The target was bacterial 8-oxo-dGTP diphosphatase.

Target sequence: MQKQQVDVVAGVICKEDKILICRRKAGKQQAGLWEFPGGKIEKGESHQEALKREIQEELQINILPQEYITKVVHEYAHAVIVLWVYKAAYLEGSITPTDHDKTLWISAEELNKFELAPADQPVVPFLI

Starting minibinder sequence: LPGETPEEKEMRQNMMFLPVQQAAFPIFMQLLAENKGDEARRKRIRKEYADGMHGVEDALEAQ

Predicted complex (target, then binder):
Amino acid sequence: MQKQQVDVVAGVICKEDKILICRRKAGKQQAGLWEFPGGKIEKGESHQEALKREIQEELQINILPQEYITKVVHEYAHAVIVLWVYKAAYLEGSITPTDHDKTLWISAEELNKFELAPADQPVVPFLI
Amino acid sequence: LPGETPEEKEMRQNMMFLPVQQAAFPIFMQLLAENKGDEARRKRIRKEYADGMHGVEDALEAQ
Repeated sequence: MQKQQVDVVAGVICKEDKILICRRKAGKQQAGLWEFPGGKIEKGESHQEALKREIQEELQINILPQEYITKVVHEYAHAVIVLWVYKAAYLEGSITPTDHDKTLWISAEELNKFELAPADQPVVPFLI
Repeated sequence: LPGETPEEKEMRQNMMFLPVQQAAFPIFMQLLAENKGDEARRKRIRKEYADGMHGVEDALEAQ
């Protein structure tokens, strides 16, 4: 097998009937685009462990990972990137972003009002 | 496959999933663009895409 797989998790974090979207801040790749928050899965972590850790690091809140939604696969010259997307319940904490300049709780139907990063766009059909 | 590690199996499944995703997503986006203003049809288009992609995953998992 020739390429390495890099696994990334993202969370569709729900509070009541709303989902959380986050806008990448200036100086980051794809600044100004909205995304579902997450990050790379580290060696030895389950997907659920990685999601909880990334969300705590990026937003300083606690969540409960729930069902798997979908994956989005991207192939690059040196790696295959797999985005594993999960639903998650918001549990507690005040959103304190470290890598995002705006966060919003929206209904899923409002997603079409926001410019999502290309990697996150294929997730939308599973939410509406 | 015989002699395949779990890591190799997952890579194989992802490489089989990728061309289906690449073919399906642009068609999905085109259908949405062609049906602006028809929200009932757009909802059906989104559901069909989501169900189709879950079906591909299920088929690949069953080997």

All structures and outcomes described here were computed, so each verdict reflects a predicted interface and not a measured affinity.

## Candidate 1: E10Q

The edit E10Q, in the binder's first helix, left predicted binding essentially unchanged. E10 had rested against target W84, close to the like charge of target D7, whereas Q10 formed a hydrogen bond with target Q5. Relief of the repulsion and the new bond may have been offset by the lost packing. The edit was not kept.

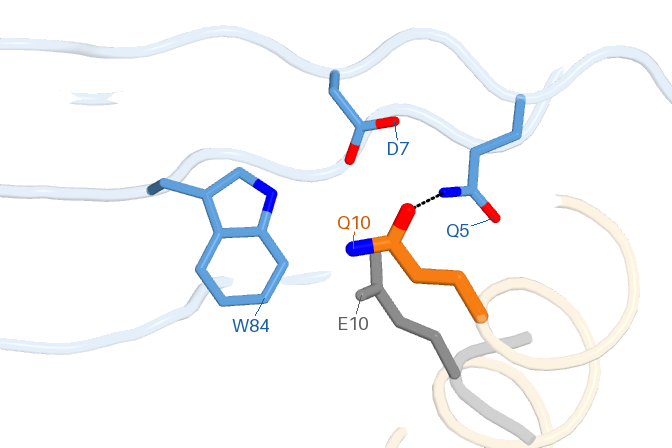
E10Q is shown with target Q5, D7 and W84, with the old side chain in gray, the new one in orange and target residues in blue. These views use one predicted model apiece and draw its polar contacts as dashes; some don't hold up in repeat predictions, and the text doesn't count them.

## Candidate 2: F28P

F28P, also in the first helix, was predicted to weaken binding greatly and was discarded. The ring of F28 had lain against target P125, but the candidate could not be placed reliably on the target. Proline lacks a backbone amide hydrogen, so it probably disturbed the helix as well as removing that contact.

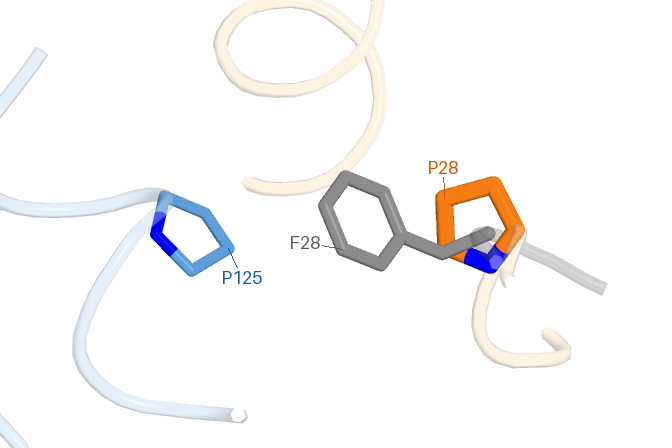
F28P is overlaid on the earlier design's pose beside target P125.

## Candidate 3: H54F

With H54F in the second helix, predicted affinity fell sharply. H54 had hydrogen-bonded to the backbone of target I69 and touched target F126. Phenylalanine offers a ring but no polar atoms for that bond, which may explain why no dependable binding mode emerged. Histidine was retained.

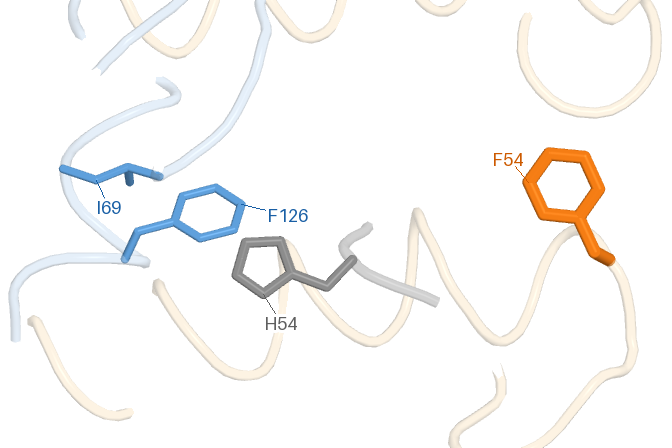
H54F is superimposed on the earlier pose with target I69 and F126.

## Candidate 4: Q21I

The first-helix edit Q21I came out far behind in the prediction and was dropped. Q21 had contacted target V72 and V73 and made a hydrogen bond to the V73 backbone. The candidate's placement was uncertain, but isoleucine cannot make that bond, suggesting that nonpolar contact alone was insufficient at this strand.

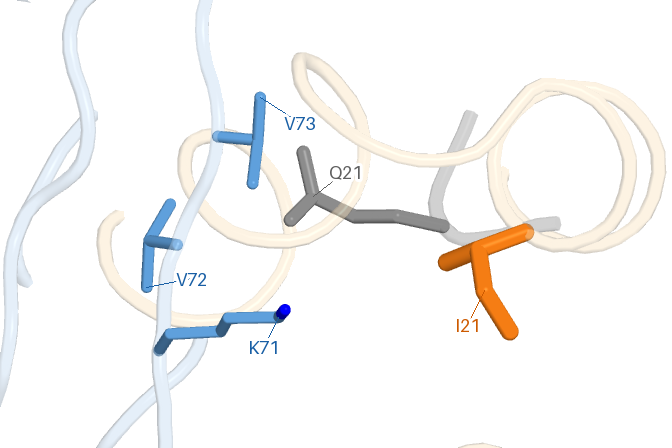
Q21I is laid onto the earlier pose next to target K71, V72 and V73.

## Candidate 5: R46H

Computed binding went up greatly with R46H in the second helix. R46 had packed against target P125 and I128, and H46 kept both contacts while adding target V124. The compact ring may have fitted this nonpolar patch better than the long, charged arginine did in this setting. The candidate became the best design so far.

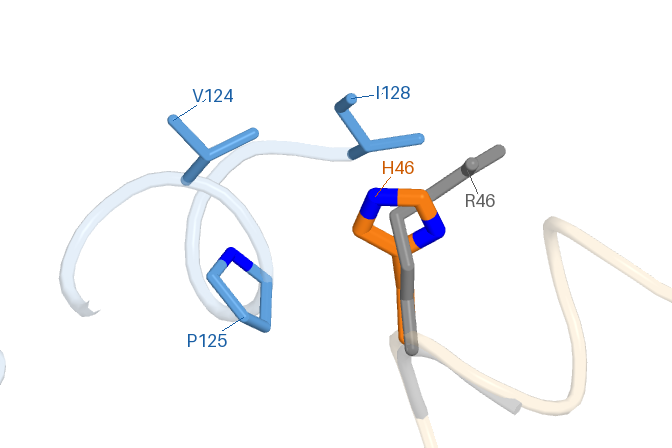
R46H is shown with target V124, P125 and I128.

## Candidate 6: F25V, Y49L and A50I

Together, F25V in the first helix and Y49L and A50I in the second were predicted to strengthen binding, and all were carried forward. F25 had touched target Q121 and P122, whereas V25 touched P122 and P125. L49 kept the tyrosine's contact with target P125 and added F126, while I50 retained only F126 of the alanine's contacts with those same residues.

Elsewhere, binder M29 gained target V124, P125 and I128, binder E10 lost target Q5 and W84, and binder L18 lost target E75. Replacing bulky rings with aliphatic side chains may have let the helices settle around the target's nonpolar C-terminal patch, although no single edit could be credited.

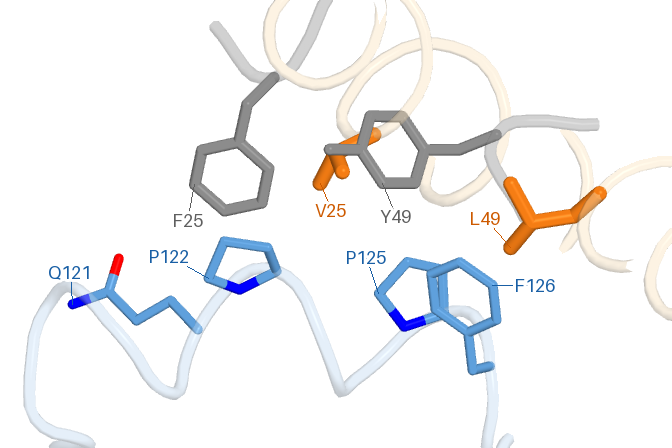
F25V and Y49L are shown with target Q121, P122, P125 and F126.

## Candidate 7: L49N

The candidate carrying L49N in the second helix was predicted to bind far worse than the best design so far and was set aside. L49 had sat against target P125 and F126, and with asparagine no reliable complex was obtained. Burying a polar amide against these rings would probably cost hydration without supplying a hydrogen-bond partner.

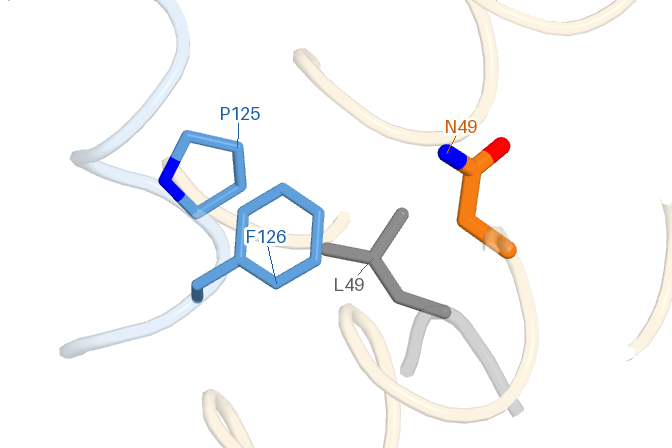
L49N is overlaid on the earlier pose with target P125 and F126.

## Candidate 8: R42V

Predicted affinity fell steeply with R42V, a second-helix edit that was not kept. R42 had only grazed target I128, and the candidate had no well-defined placement, so the contacts did not explain the loss. Valine's poorer helix propensity or the missing positive charge might have contributed.

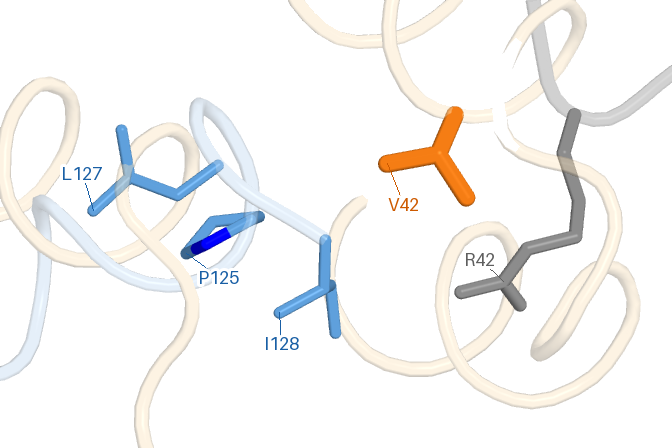
R42V is superimposed on the earlier pose near target P125, L127 and I128.

## Candidate 9: V25A, L49F and E57K

Combining V25A in the first helix with L49F and E57K in the second sent computed binding far down, and none was retained. V25 had contacted target P122 and P125, but A25 merely brushed P125. F49 kept the leucine's partners, target P125 and F126. K57 still touched target Y68 but lacked the glutamate's hydrogen bond to it, and exchanged target K71 for W84.

Binder F28 gained target P125, while binder M29 lost V124 and P125 and binder F17 lost target V73. Looser packing and a positive charge near target K71 were both plausible causes, but could not be separated.

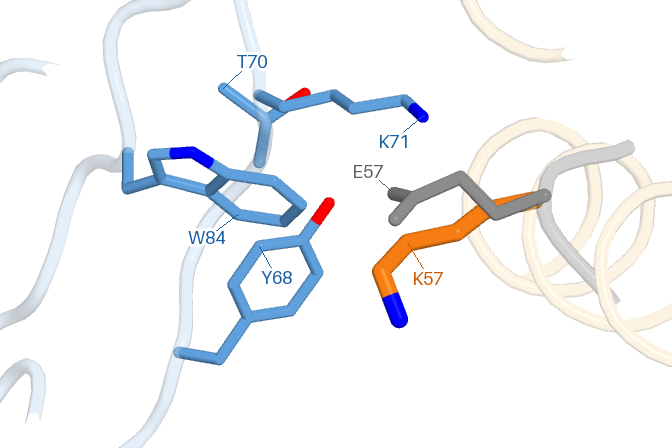
E57K is shown with target Y68, T70, K71 and W84.

## Candidate 10: F17Y, V25T and L49F

F17Y and V25T in the first helix, with L49F in the second, were predicted to weaken binding greatly and were discarded. Y17 preserved contact with target K71 and V73 and added a hydrogen bond to the K71 backbone. T25 kept target P125 but lost P122, and F49, like leucine, met target P125 and F126.

Binder F28 gained target P125 as binder L32 lost it, and binder M29 lost target V124. A larger ring at position 49 or a hydroxyl at position 25 may have unsettled the nonpolar cluster, though neither was tested alone.

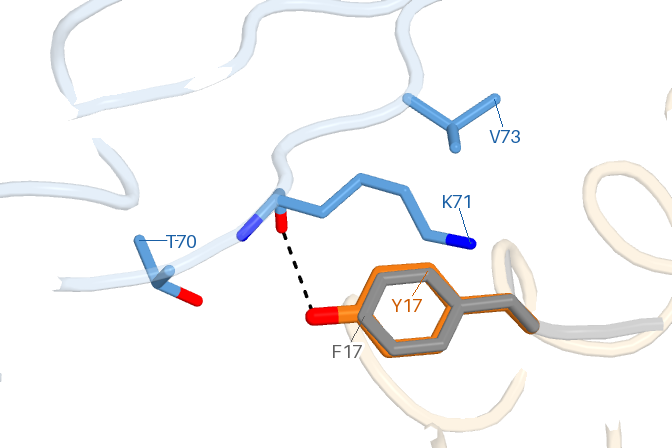
F17Y is shown with target T70, K71 and V73.

## Candidate 11: E10D, M15L and E57K

A candidate with E10D and M15L in the first helix and E57K in the second came out far behind in the prediction and was dropped. Previously, E10 had lain near target D7, M15 against target V80, and E57 against target K71 and Y68, with a hydrogen bond to the latter. The new contacts could not be assigned reliably. E57K had now appeared in two unfavorable combinations, which cast suspicion on the charge reversal without isolating it.

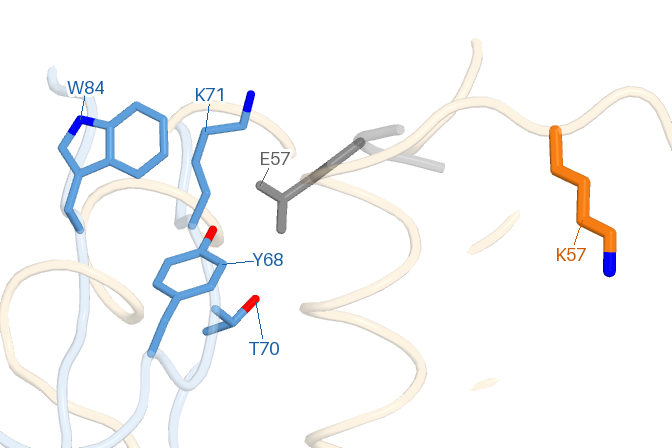
E57K is laid onto the earlier pose with target Y68, T70, K71 and W84.

## Candidate 12: H46R

Predicted affinity rose with H46R, which restored the original second-helix residue and gave a new best design so far. By this stage, H46 lay against target F126 and hydrogen-bonded to its backbone. R46 extended across target F126, L127 and I128 and bonded to the I128 backbone.

The preference was opposite to that in candidate 5. The intervening edits at binder positions 25, 49 and 50 had probably changed how the helix sat, making arginine's reach useful.

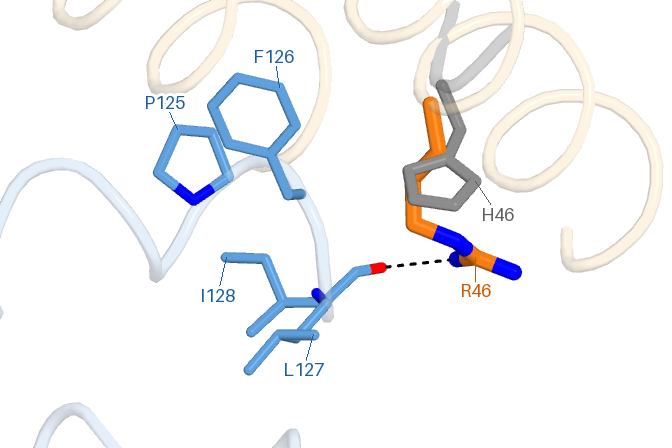
H46R is shown with target P125, F126, L127 and I128.

## Candidate 13: V25K, R42S and R46K

Computed binding went down sharply with V25K in the first helix and R42S and R46K in the second, so none was kept. V25 had contacted target P122 and P125, and both arginines had hydrogen-bonded to the backbone of target I128. No trustworthy arrangement was found for the candidate. A charge beside the prolines, the removal of both guanidinium groups, or the two together could have been responsible.

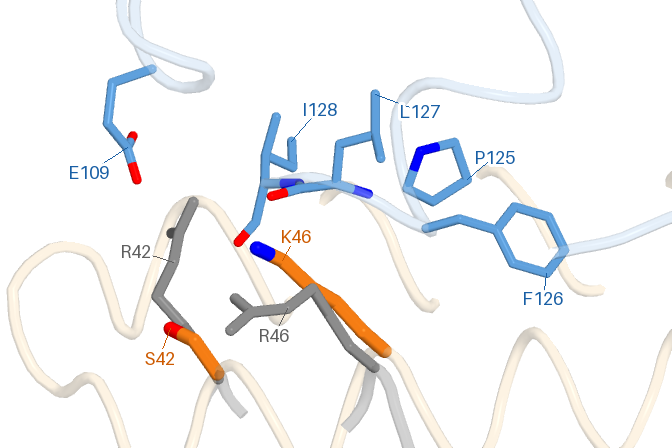
R46K and R42S are overlaid on the earlier pose with target E109, P125, F126, L127 and I128.

## Candidate 14: L49A

The second-helix edit L49A came out about level in the prediction, and leucine stayed. A49 kept target F126 but lost P125, while binder F28 gained both and binder I50 gained target I69. Neighboring side chains apparently compensated for the smaller residue, suggesting that the penalty for L49N arose more from polarity than from lost bulk.

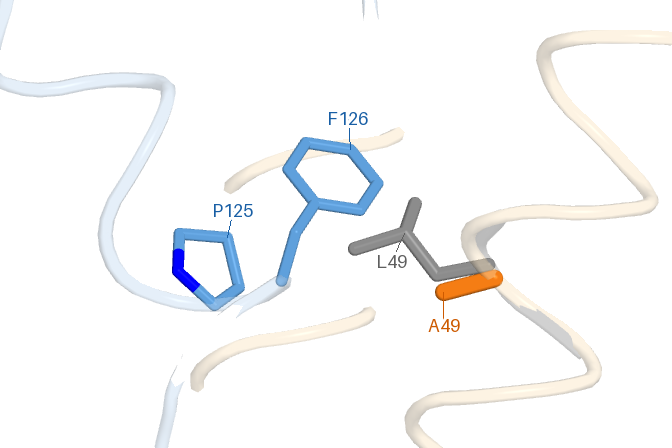
L49A is shown with target P125 and F126.

## Candidate 15: F17Y, E39Y and I50F

With F17Y in the first helix and E39Y and I50F in the second, the binder was predicted to bind far worse, and the edits were discarded. Y17 again kept target K71 and V73 and added the bond to the K71 backbone. E39Y removed a like charge near target E109 but made no stable contact. F50 touched target I69 in place of the isoleucine's partner, F126. That loss may have mattered, although a cost from either tyrosine could not be excluded. New contacts of binder E10 and M11 with target Q5 and Q2, respectively, did not compensate.

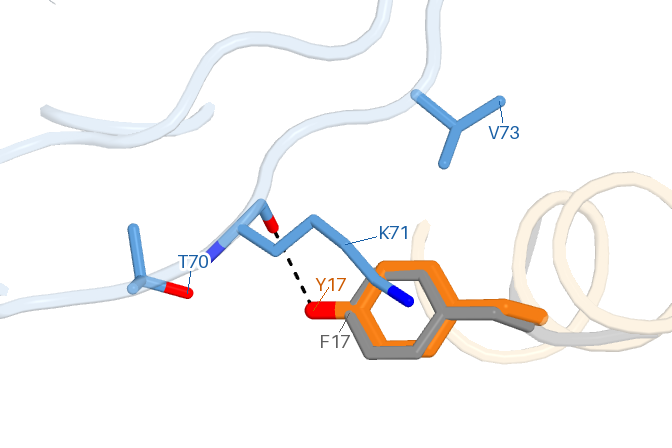
F17Y is shown beside target T70, K71 and V73.

## Candidate 16: L18V, K36L and E39M

Predicted affinity fell greatly with L18V in the first helix, K36L in the loop and E39M in the second helix, and none was carried forward. L18 had touched target V73, K36 had no lasting target contact, and E39 had lain near target E109. The candidate could not be positioned with confidence, leaving the cause unresolved, although valine may have been too short to reach target V73.

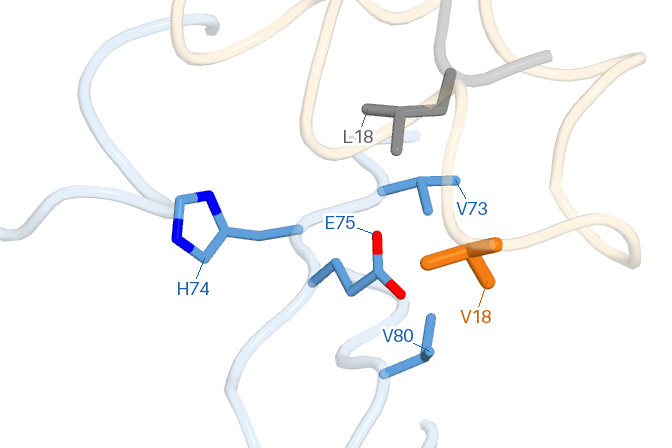
L18V is superimposed on the earlier pose with target V73, H74, E75 and V80.

## The resulting design and the target's preferences

Candidate 12 was the best overall and was predicted to bind far better than the starting design, with a confidently modelled interface. Its net edits were F25V, Y49L and A50I.

Final sequence: LPGETPEEKEMRQNMMFLPVQQAAVPIFMQLLAENKGDEARRKRIRKELIDGMHGVEDALEAQ

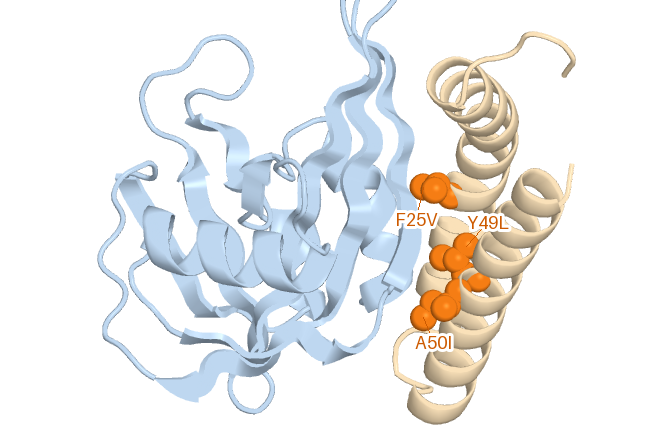
The whole final complex is shown with the target in pale blue, the binder in pale orange and side chains that differ from the start as orange spheres.

The predictions favored nonpolar coverage of the target's C-terminal patch, from P122 to I128, by binder V25, M29, L32, L49, I50 and M53. Binder position 49 accepted leucine or alanine but not asparagine. At the edge of this patch, arginines at binder positions 42 and 46 bonded to the target I128 backbone, although histidine was preferred at 46 before the neighboring packing changed.

Along the target's strands, the predictions favored side chains able to hydrogen-bond to the backbone: binder Q21 to target V73, and binder H54 to target I69. Binder N14 and E57 supplied further hydrogen bonds, and M11, M15, F17 and L18 supplied nonpolar contact, though none of these was tested alone.

The edits to avoid, on these predictions, were nonpolar replacements of binder Q21 or H54, proline at helical position 28, valine at 42 and a polar amide at 49. E57K, L49F, F17Y and smaller or polar residues at 25 were disfavored only in combinations, so their individual costs remained uncertain.